The target is large ribosomal subunit protein uL29 from Ehrlichia ruminantium: MDIIDIRSKTNDELHELLFNLRKELIDVILTKKLDKSHNHFYGSNIKKDIARILTVLSERKNEVKNV

The starting design is an 82-residue minibinder: NSLAELERRADEVGNQMAKDALSEAEGRRIKELMRRMVGRPAKRRKLKEIIEVYEKARRHPAEDRREIVSELLDVLEDVAAQ

Structure prediction before any mutation:
């Protein structure tokens, strides 16, 4: 998911997406522990999306201060 | 009576997660956040889902459980802030 798609969402939508992505990350971690061959591609993309969502939420918070 | 059952389950799981936490401070925070979510009807779905995720981790080694509990604390903080 790219930054444009994330920026098109409301804060409520981003919080739901974040919750689901963090759960997916945990599933990847648990699967990785059982299968040591690696699913690092899935985990890396999930972490990037989480970071982008957190960045957008932080930016929206700072935009209020910029007035 | 399902609220009372969720309350007991959250207390039991919260105590278990606190034992797996990296610090006593994190363990106390986990228990506090889970109690708050029980008291908020809008958060009970996500609380139940968090408990289910932790139950998957319970049969893993302690170092793996600590990693999962650290991630679950981030989930709890985000949900509680909503």
């Amino acid at each position: 998911m790219d930054i444009i798609d994330i920026r098109s969402k409301t804060n409520d939508e981003l919080h739901e997406l974040l919750f689901n992505l963090r759960k997916e990350l945990i599933d990847v971690i648990l699967t990785k522990k059982l299968d040591k061959s690696h699913n690092h591609f899935y985990g890396s993309n999930i972490k990037k999306d989480i970071a982008r969502i957190l960045t957008v939420l932080s930016e929206r918070k700072n935009e209020v201060k910029n007035v | 009576n399902s609220l009372a059952e969720l309350e007991r389950r959250a207390d039991e799981v919260g105590n278990q997660m606190a034992k797996d936490a990296l610090s006593e401070a994190e363990g106390r925070r986990i228990k506090e956040l889970m109690r708050r979510m029980v008291g908020r009807p809008a958060k009970r779905r996500k609380l139940k889902e968090i408990i289910e995720v932790y139950e998957k981790a319970r049969r893993h080694p302690a170092e793996d459980r600590r990693e999962i509990v650290s991630e679950l604390l981030d989930v709890l903080e985000d949900v509680a802030a909503q």

The site runs along a target helix. Its hydrophobic stripe of Leu18, Phe19, Ile26, Ile29 and Leu30 is bordered by His15 and the charged Glu16, Arg22, Lys23, Asp27, Lys32 and Lys33. The binder covers it with its third and fourth helices and the loop between them. All structures and binding effects described here come from computation, not measurement. Each mutant is made from the best design so far and compared with it.

## Mutant 1

E49F/I50V/E71W is likely on par with the starting design. Binder Phe49 still lies against target Phe19 but trades the salt bridge to Lys23 for packing, while the shorter Val50 lets go of Phe19. Binder Trp71 spreads over target Leu25, Ile26 and Lys47, yet binder Val53 loses its contacts. Gains and losses may cancel, and the swaps are not kept.

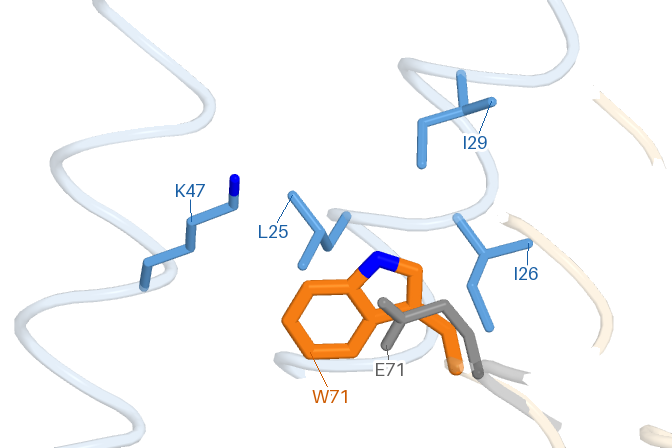
E71W beside target Leu25, Ile26, Ile29 and Lys47, with the old side chain gray, the new one orange and target residues blue. The close-ups each come from a single predicted structure, whose polar contacts are dashed; the text follows the consensus of the predictions, so the two can differ.

## Mutant 2

Predicted affinity for V53D/I68G/L72V drops sharply. All three original binder residues touch target Ile26, and the mutant cannot be placed reliably on the target. Putting a charge beside that hydrophobic residue while cutting back its other partners probably undermines the middle of the interface.

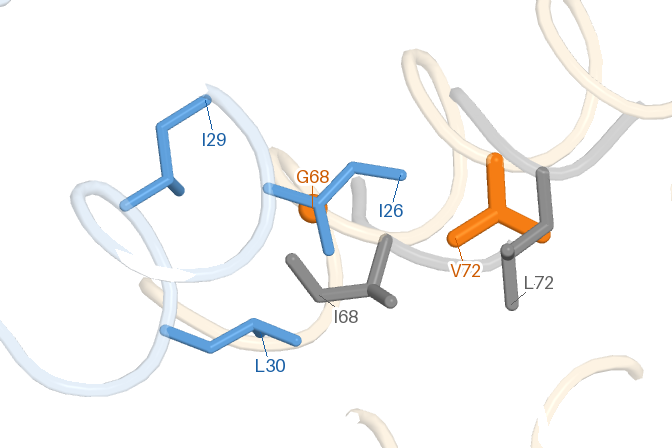
I68G and L72V with target Ile26, Ile29 and Leu30.

## Mutant 3

E49Y/H60Y/D78W is predicted to be strongly affinity-lowering. Aromatic rings replace the binder residues that meet target Phe19 and Lys23, Leu30 and Leu34, and Leu18, respectively. Tyrosine cannot reproduce the salt bridge from binder Glu49 to target Lys23, but with no dependable model of the complex, the cause stays open.

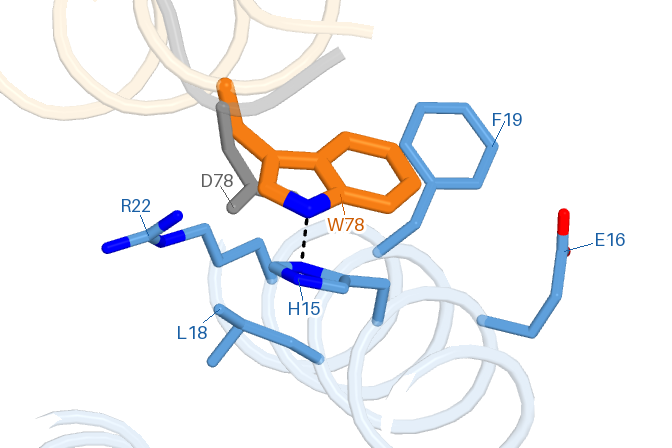
D78W among target His15, Leu18, Phe19 and Arg22.

## Mutant 4

Computed affinity after A57Y/D64Q/D78V is much reduced, and the binding geometry becomes uncertain. Binder Gln64 lacks the charge that pairs with target Lys33, and Val78 removes an acid near target Leu18. Binder Ala57 only grazes target Leu30, so a tyrosine there may be more than the gap can hold.

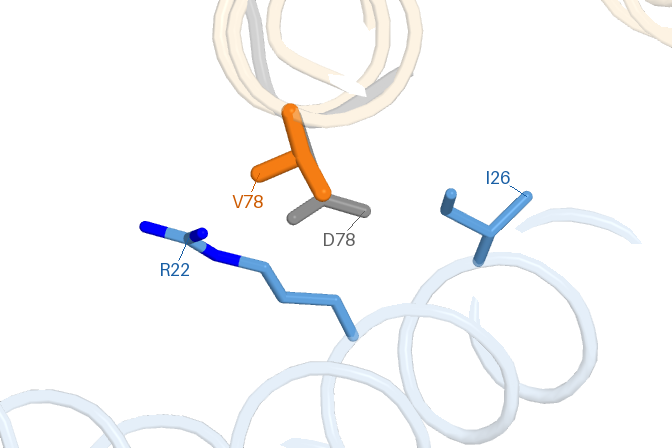
D78V near target Arg22 and Ile26, with the old binder laid onto the new pose.

## Mutant 5

K46M/I68V/V75I leaves modelled affinity diminished versus the starting design. Binder Met46 gives up the salt bridge to target Glu16 and lies against Phe19, Arg22 and Ile26 as the binder shifts. Binder Val68 holds only target Ile29, and Ile75 moves from target Phe19 and Arg22 to Leu25 and Ile26. The lost charge pair may help keep the helices in register.

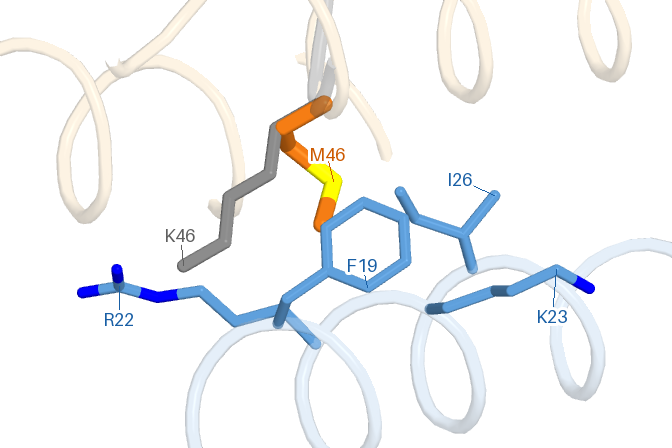
K46M with target Phe19, Arg22, Lys23 and Ile26, the old binder overlaid on the new pose.

## Mutant 6

Once K56V/R65I/D74G is introduced, the design is expected to bind more weakly. The salt bridges from binder Lys56 to target Asp27 and from binder Asp74 to target Arg22 disappear, and position 65 still makes no lasting contact. Target Lys33 also leaves binder Asp64 and Glu67 for backbone hydrogen bonds, which apparently do not make up the difference.

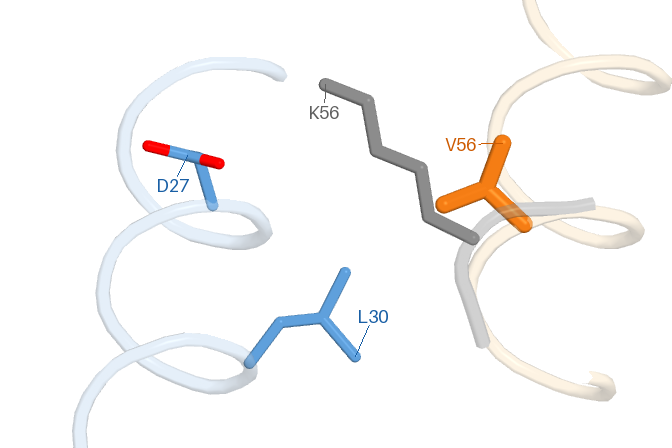
K56V opposite target Asp27 and Leu30.

## Mutant 7

A57L/D78F/Q82T likely makes a poorer binder than the starting design. Binder Leu57 reaches target Leu30, Phe78 covers target Leu18 and Arg22, and Thr82 stays on target His15. However, binder Val53 comes off target Lys23 and Ile26, and binder His60 off Leu30, suggesting that the added bulk props the surfaces apart.

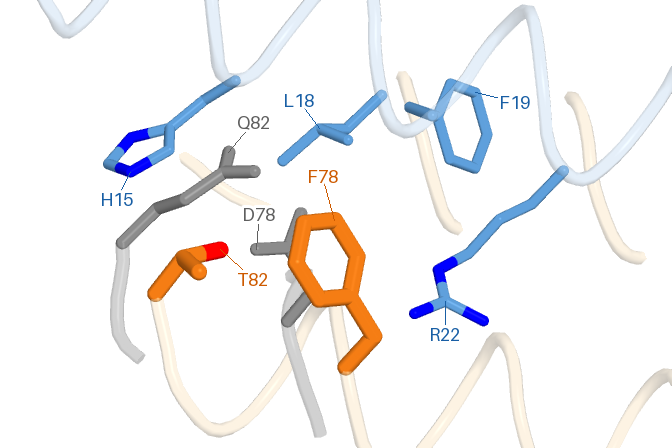
D78F and Q82T with target His15, Leu18, Phe19 and Arg22.

## Mutant 8

Predicted affinity for K46M/V75E/Q82N goes down. The binder shifts again: Met46 has no bridge to target Glu16, Glu75 sits against the target's hydrophobic Leu25 and Ile26, and Asn82 moves from target His15 to Leu54. As in mutant 5, binder positions 46 and 75 change together, so neither can be blamed alone.

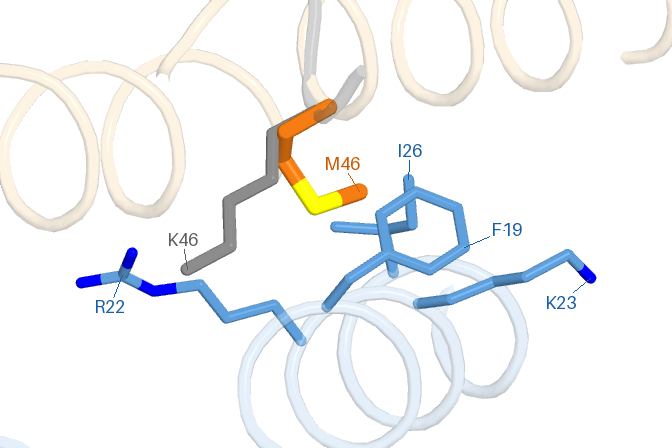
K46M against target Phe19, Arg22, Lys23 and Ile26, with the old binder superposed on the new pose.

## Mutant 9

K46M/E67A/E71V is computed to be severely affinity-lowering, and no trustworthy arrangement of the complex emerges. The swaps remove the binder charges that pair with target Glu16 and Lys33 and shorten a side chain resting on target Ile26. Losing salt bridges at both ends of the site plausibly leaves the binder poorly anchored.

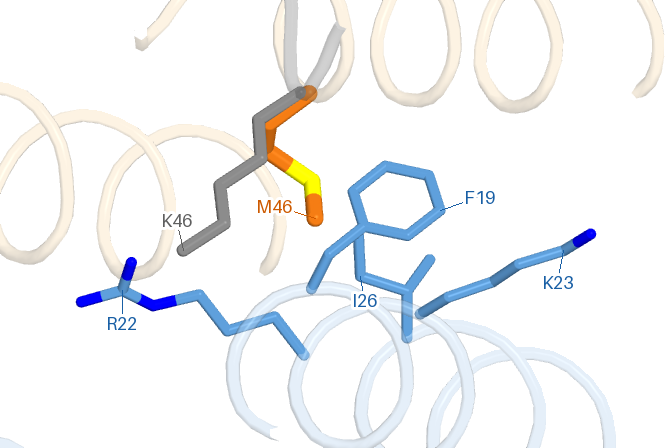
K46M and target Phe19, Arg22, Lys23 and Ile26, with the old binder aligned to the new pose.

## Mutant 10

Modelled affinity after H60Y/D74I/V75T is improved, and this becomes the best design so far. Binder Tyr60 keeps target Leu30 and exchanges Leu34 for Lys33. Binder Ile74 packs against target Arg22 in place of a salt bridge, while Thr75, similar in shape to valine, retains target Phe19 and Arg22. Nonpolar contact with the long stems of lysine and arginine may help, though no swap is isolated and H60Y also appears in the much poorer mutant 3.

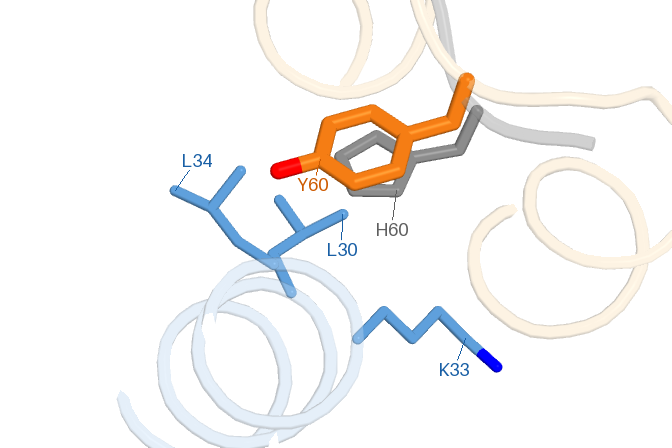
H60Y beside target Leu30, Lys33 and Leu34.

## Mutant 11

With K46H/E49M/D64H, predicted affinity is greatly diminished versus mutant 10. Binder His46 offers target Glu16 a hydrogen bond instead of a salt bridge, and Met49 and His64 touch target Lys23 and Lys33 without pairing charges. The bridge from binder Lys56 to target Asp27 goes too. Much of the packing survives, which points to lost charge complementarity as the likely cost.

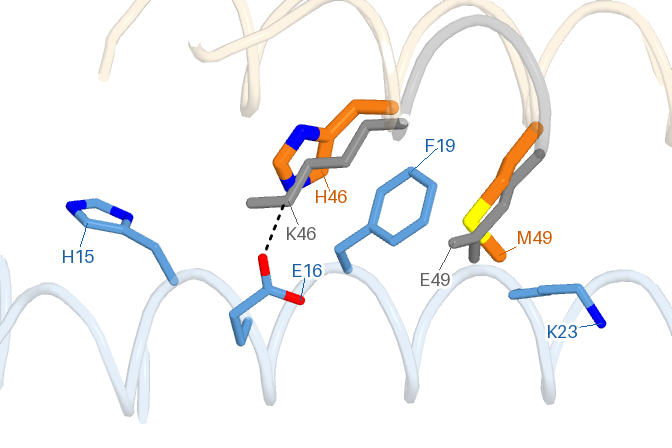
K46H and E49M with target His15, Glu16, Phe19 and Lys23.

## Mutant 12

Once D64S/I68A/D78E is introduced, the design is predicted to bind more tightly, and all three swaps carry forward. The binder's small Ser64 and Ala68 meet target Leu30, as does its Ala57, although position 64 gives up target Lys33 and position 68 target Ile26 and Ile29. Binder Glu78 keeps the aspartate's bridge to target Arg22, while binder Glu71 gains its own and reaches Ile29. Smaller side chains may let the helices settle closer around Leu30.

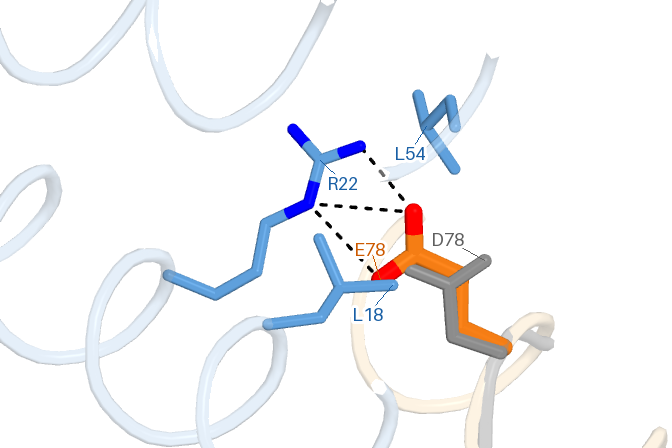
D78E with target Leu18, Arg22 and Leu54.

## Mutant 13

K43A/K48R/E63D likely binds about as well as mutant 12, which remains the best design so far. Binder positions 43 and 48 have no stable contact with the target before or after. Binder Asp63 gains a salt bridge to target Lys32, perhaps too exposed to water to add much.

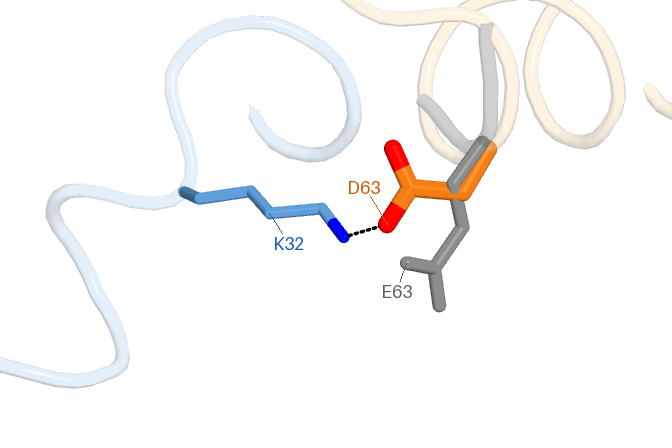
E63D beside target Lys32.

## Mutant 14

Computed affinity for R45K/S64D/S70D falls. Binder Lys45 does not keep arginine's bridge to target Glu16, and Asp64 leaves target Leu30 to pair with Lys32. Binder position 70 stays out of contact, while Lys56 loses target Asp27. The new charge pair at the rim seems a poor exchange for these interactions.

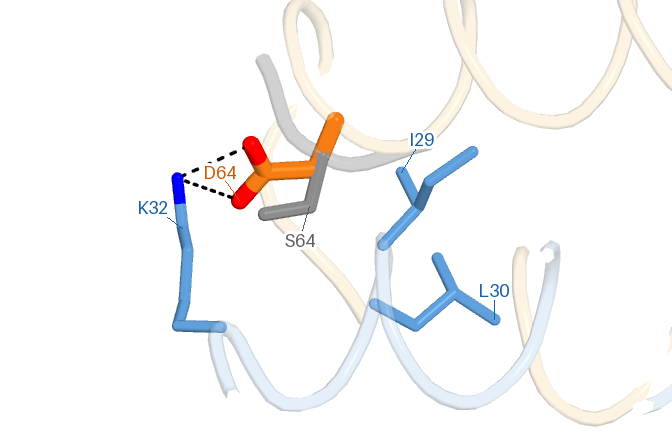
S64D with target Ile29, Leu30 and Lys32.

## Mutant 15

A57Y/S64Y/R65F is modelled as strongly affinity-lowering. Both binder tyrosines pack around target Leu30 and hydrogen-bond to the target backbone, while Phe65 finds no lasting partner. Binder Ala68 loses Leu30, and binder Glu71 loses its bridge to target Arg22. Despite their new contacts, the rings probably disrupt the close fit that small residues allow.

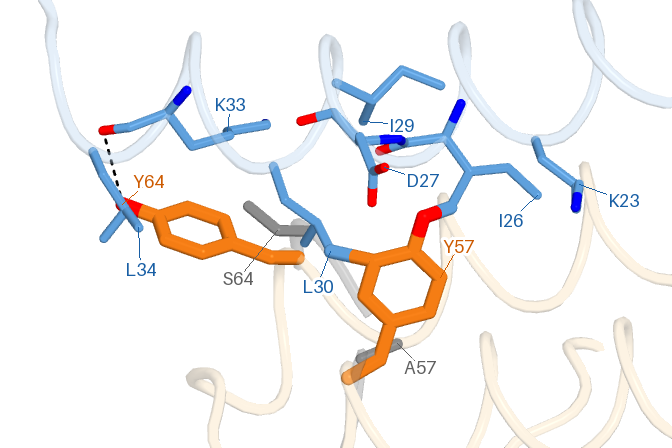
S64Y and A57Y around target Ile26, Asp27, Leu30, Lys33 and Leu34.

## Mutant 16

Predicted affinity after N1S/K43A/E63D is slightly improved over mutant 12, making this the best design so far. None of these binder positions holds a steady contact with the target, and the bridge to target Lys32 seen in mutant 13 is absent. The contacts do not explain the small gain.

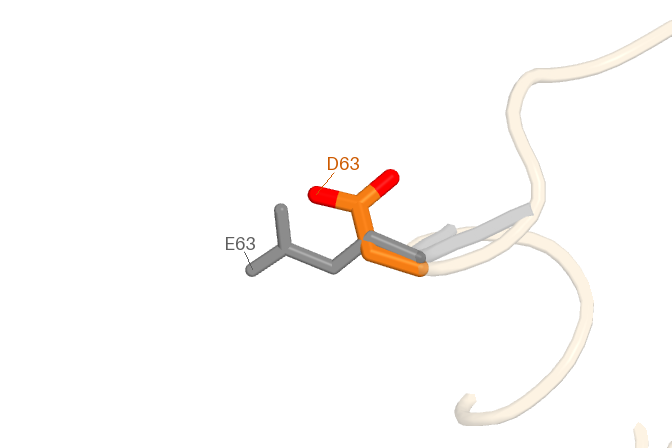
E63D, with no target residue near enough to draw.

## Mutant 17

Y60V/A68F/E71I leaves expected affinity diminished versus mutant 16. Binder Phe68 spans target Ile26, Ile29, Leu30 and Lys33, but binder positions 57, 60 and 64 all lose Leu30. Binder Ile71 touches target Leu25 and Ile26 but cannot pair with Arg22, and the bridge to target Asp27 also breaks. One large side chain may be displacing several well-placed neighbours.

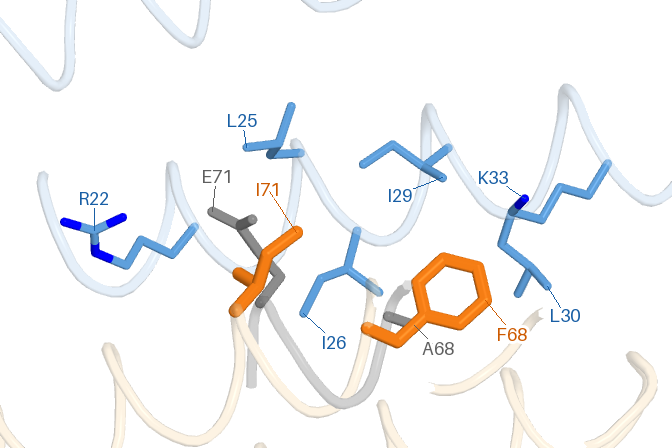
E71I and A68F with target Arg22, Leu25, Ile26, Ile29, Leu30 and Lys33.

## Mutant 18

Once K46I/V53E/A68H is introduced, the design is predicted to bind far more weakly, with no reliable placement on the target. Binder Ile46 cannot pair with target Glu16, and His68 brings polar bulk to the position facing target Leu30. As in mutant 2, an acid replaces binder Val53, probably a poor match for target Ile26.

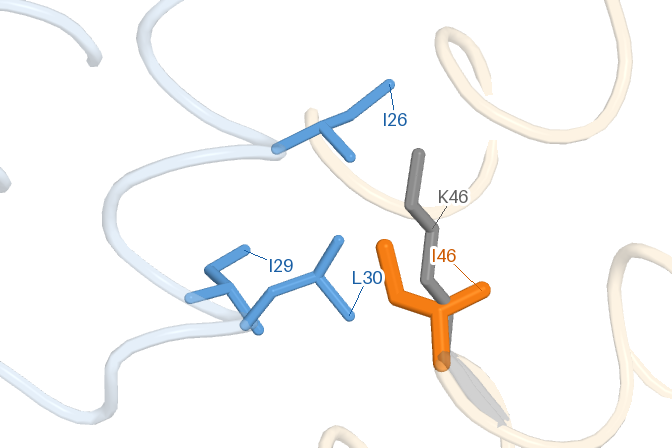
K46I near target Ile26, Ile29 and Leu30, with the old binder laid onto the new pose.

## Mutant 19

S64F/E71M/I74D is likely a poorer binder than mutant 16. Binder Phe64 covers target Leu30, Lys33 and Leu34, but binder Ala68 loses Leu30, echoing mutant 15. Binder Met71 adds target Leu25 while giving up the bridge to Arg22, and binder Asp74 only brushes that arginine. The extra hydrophobic contact apparently does not repay these losses.

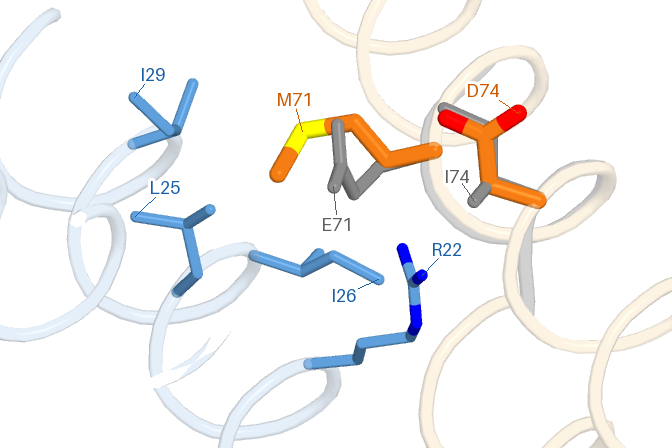
E71M and I74D with target Arg22, Leu25, Ile26 and Ile29.

## The resulting design

The best design overall is mutant 16, which carries N1S/K43A/H60Y/E63D/D64S/I68A/D74I/V75T/D78E. It is predicted to bind far better than the start, with a confidently modelled interface.

Its sequence is: SSLAELERRADEVGNQMAKDALSEAEGRRIKELMRRMVGRPAARRKLKEIIEVYEKARRYPADSRREAVSELLITLEEVAAQ

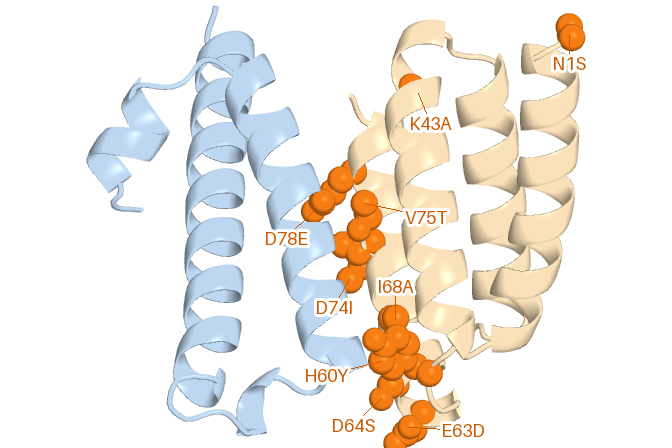
The whole final complex, with the target pale blue, the binder pale orange and side chains that differ from the start as orange spheres.

## What the target wants

The predictions favor compact packing along the target's hydrophobic stripe. Binder Ile50, Thr75 and Val79 cover target Phe19, and binder Val53 and Leu72 cover target Ile26. Target Leu30 is best served by small residues at binder positions 57, 64 and 68, with Tyr60 alongside.

They also favor matched charges along the edges: binder Arg45 and Lys46 for target Glu16, binder Glu49 for target Lys23, binder Lys56 for target Asp27, and binder Glu71 and Glu78 for target Arg22. Salt bridges to target Lys32 and Lys33 appear dispensable.

Because the swaps come in groups, the warnings rest on recurring patterns. Predicted binding falls in every mutant that replaces binder Lys46, puts an acid at 53, enlarges Ala57, places a ring at 64 or 68, or makes 78 hydrophobic. The predictions favor avoiding these changes, and keeping a close fit and its flanking salt bridges ahead of added bulk.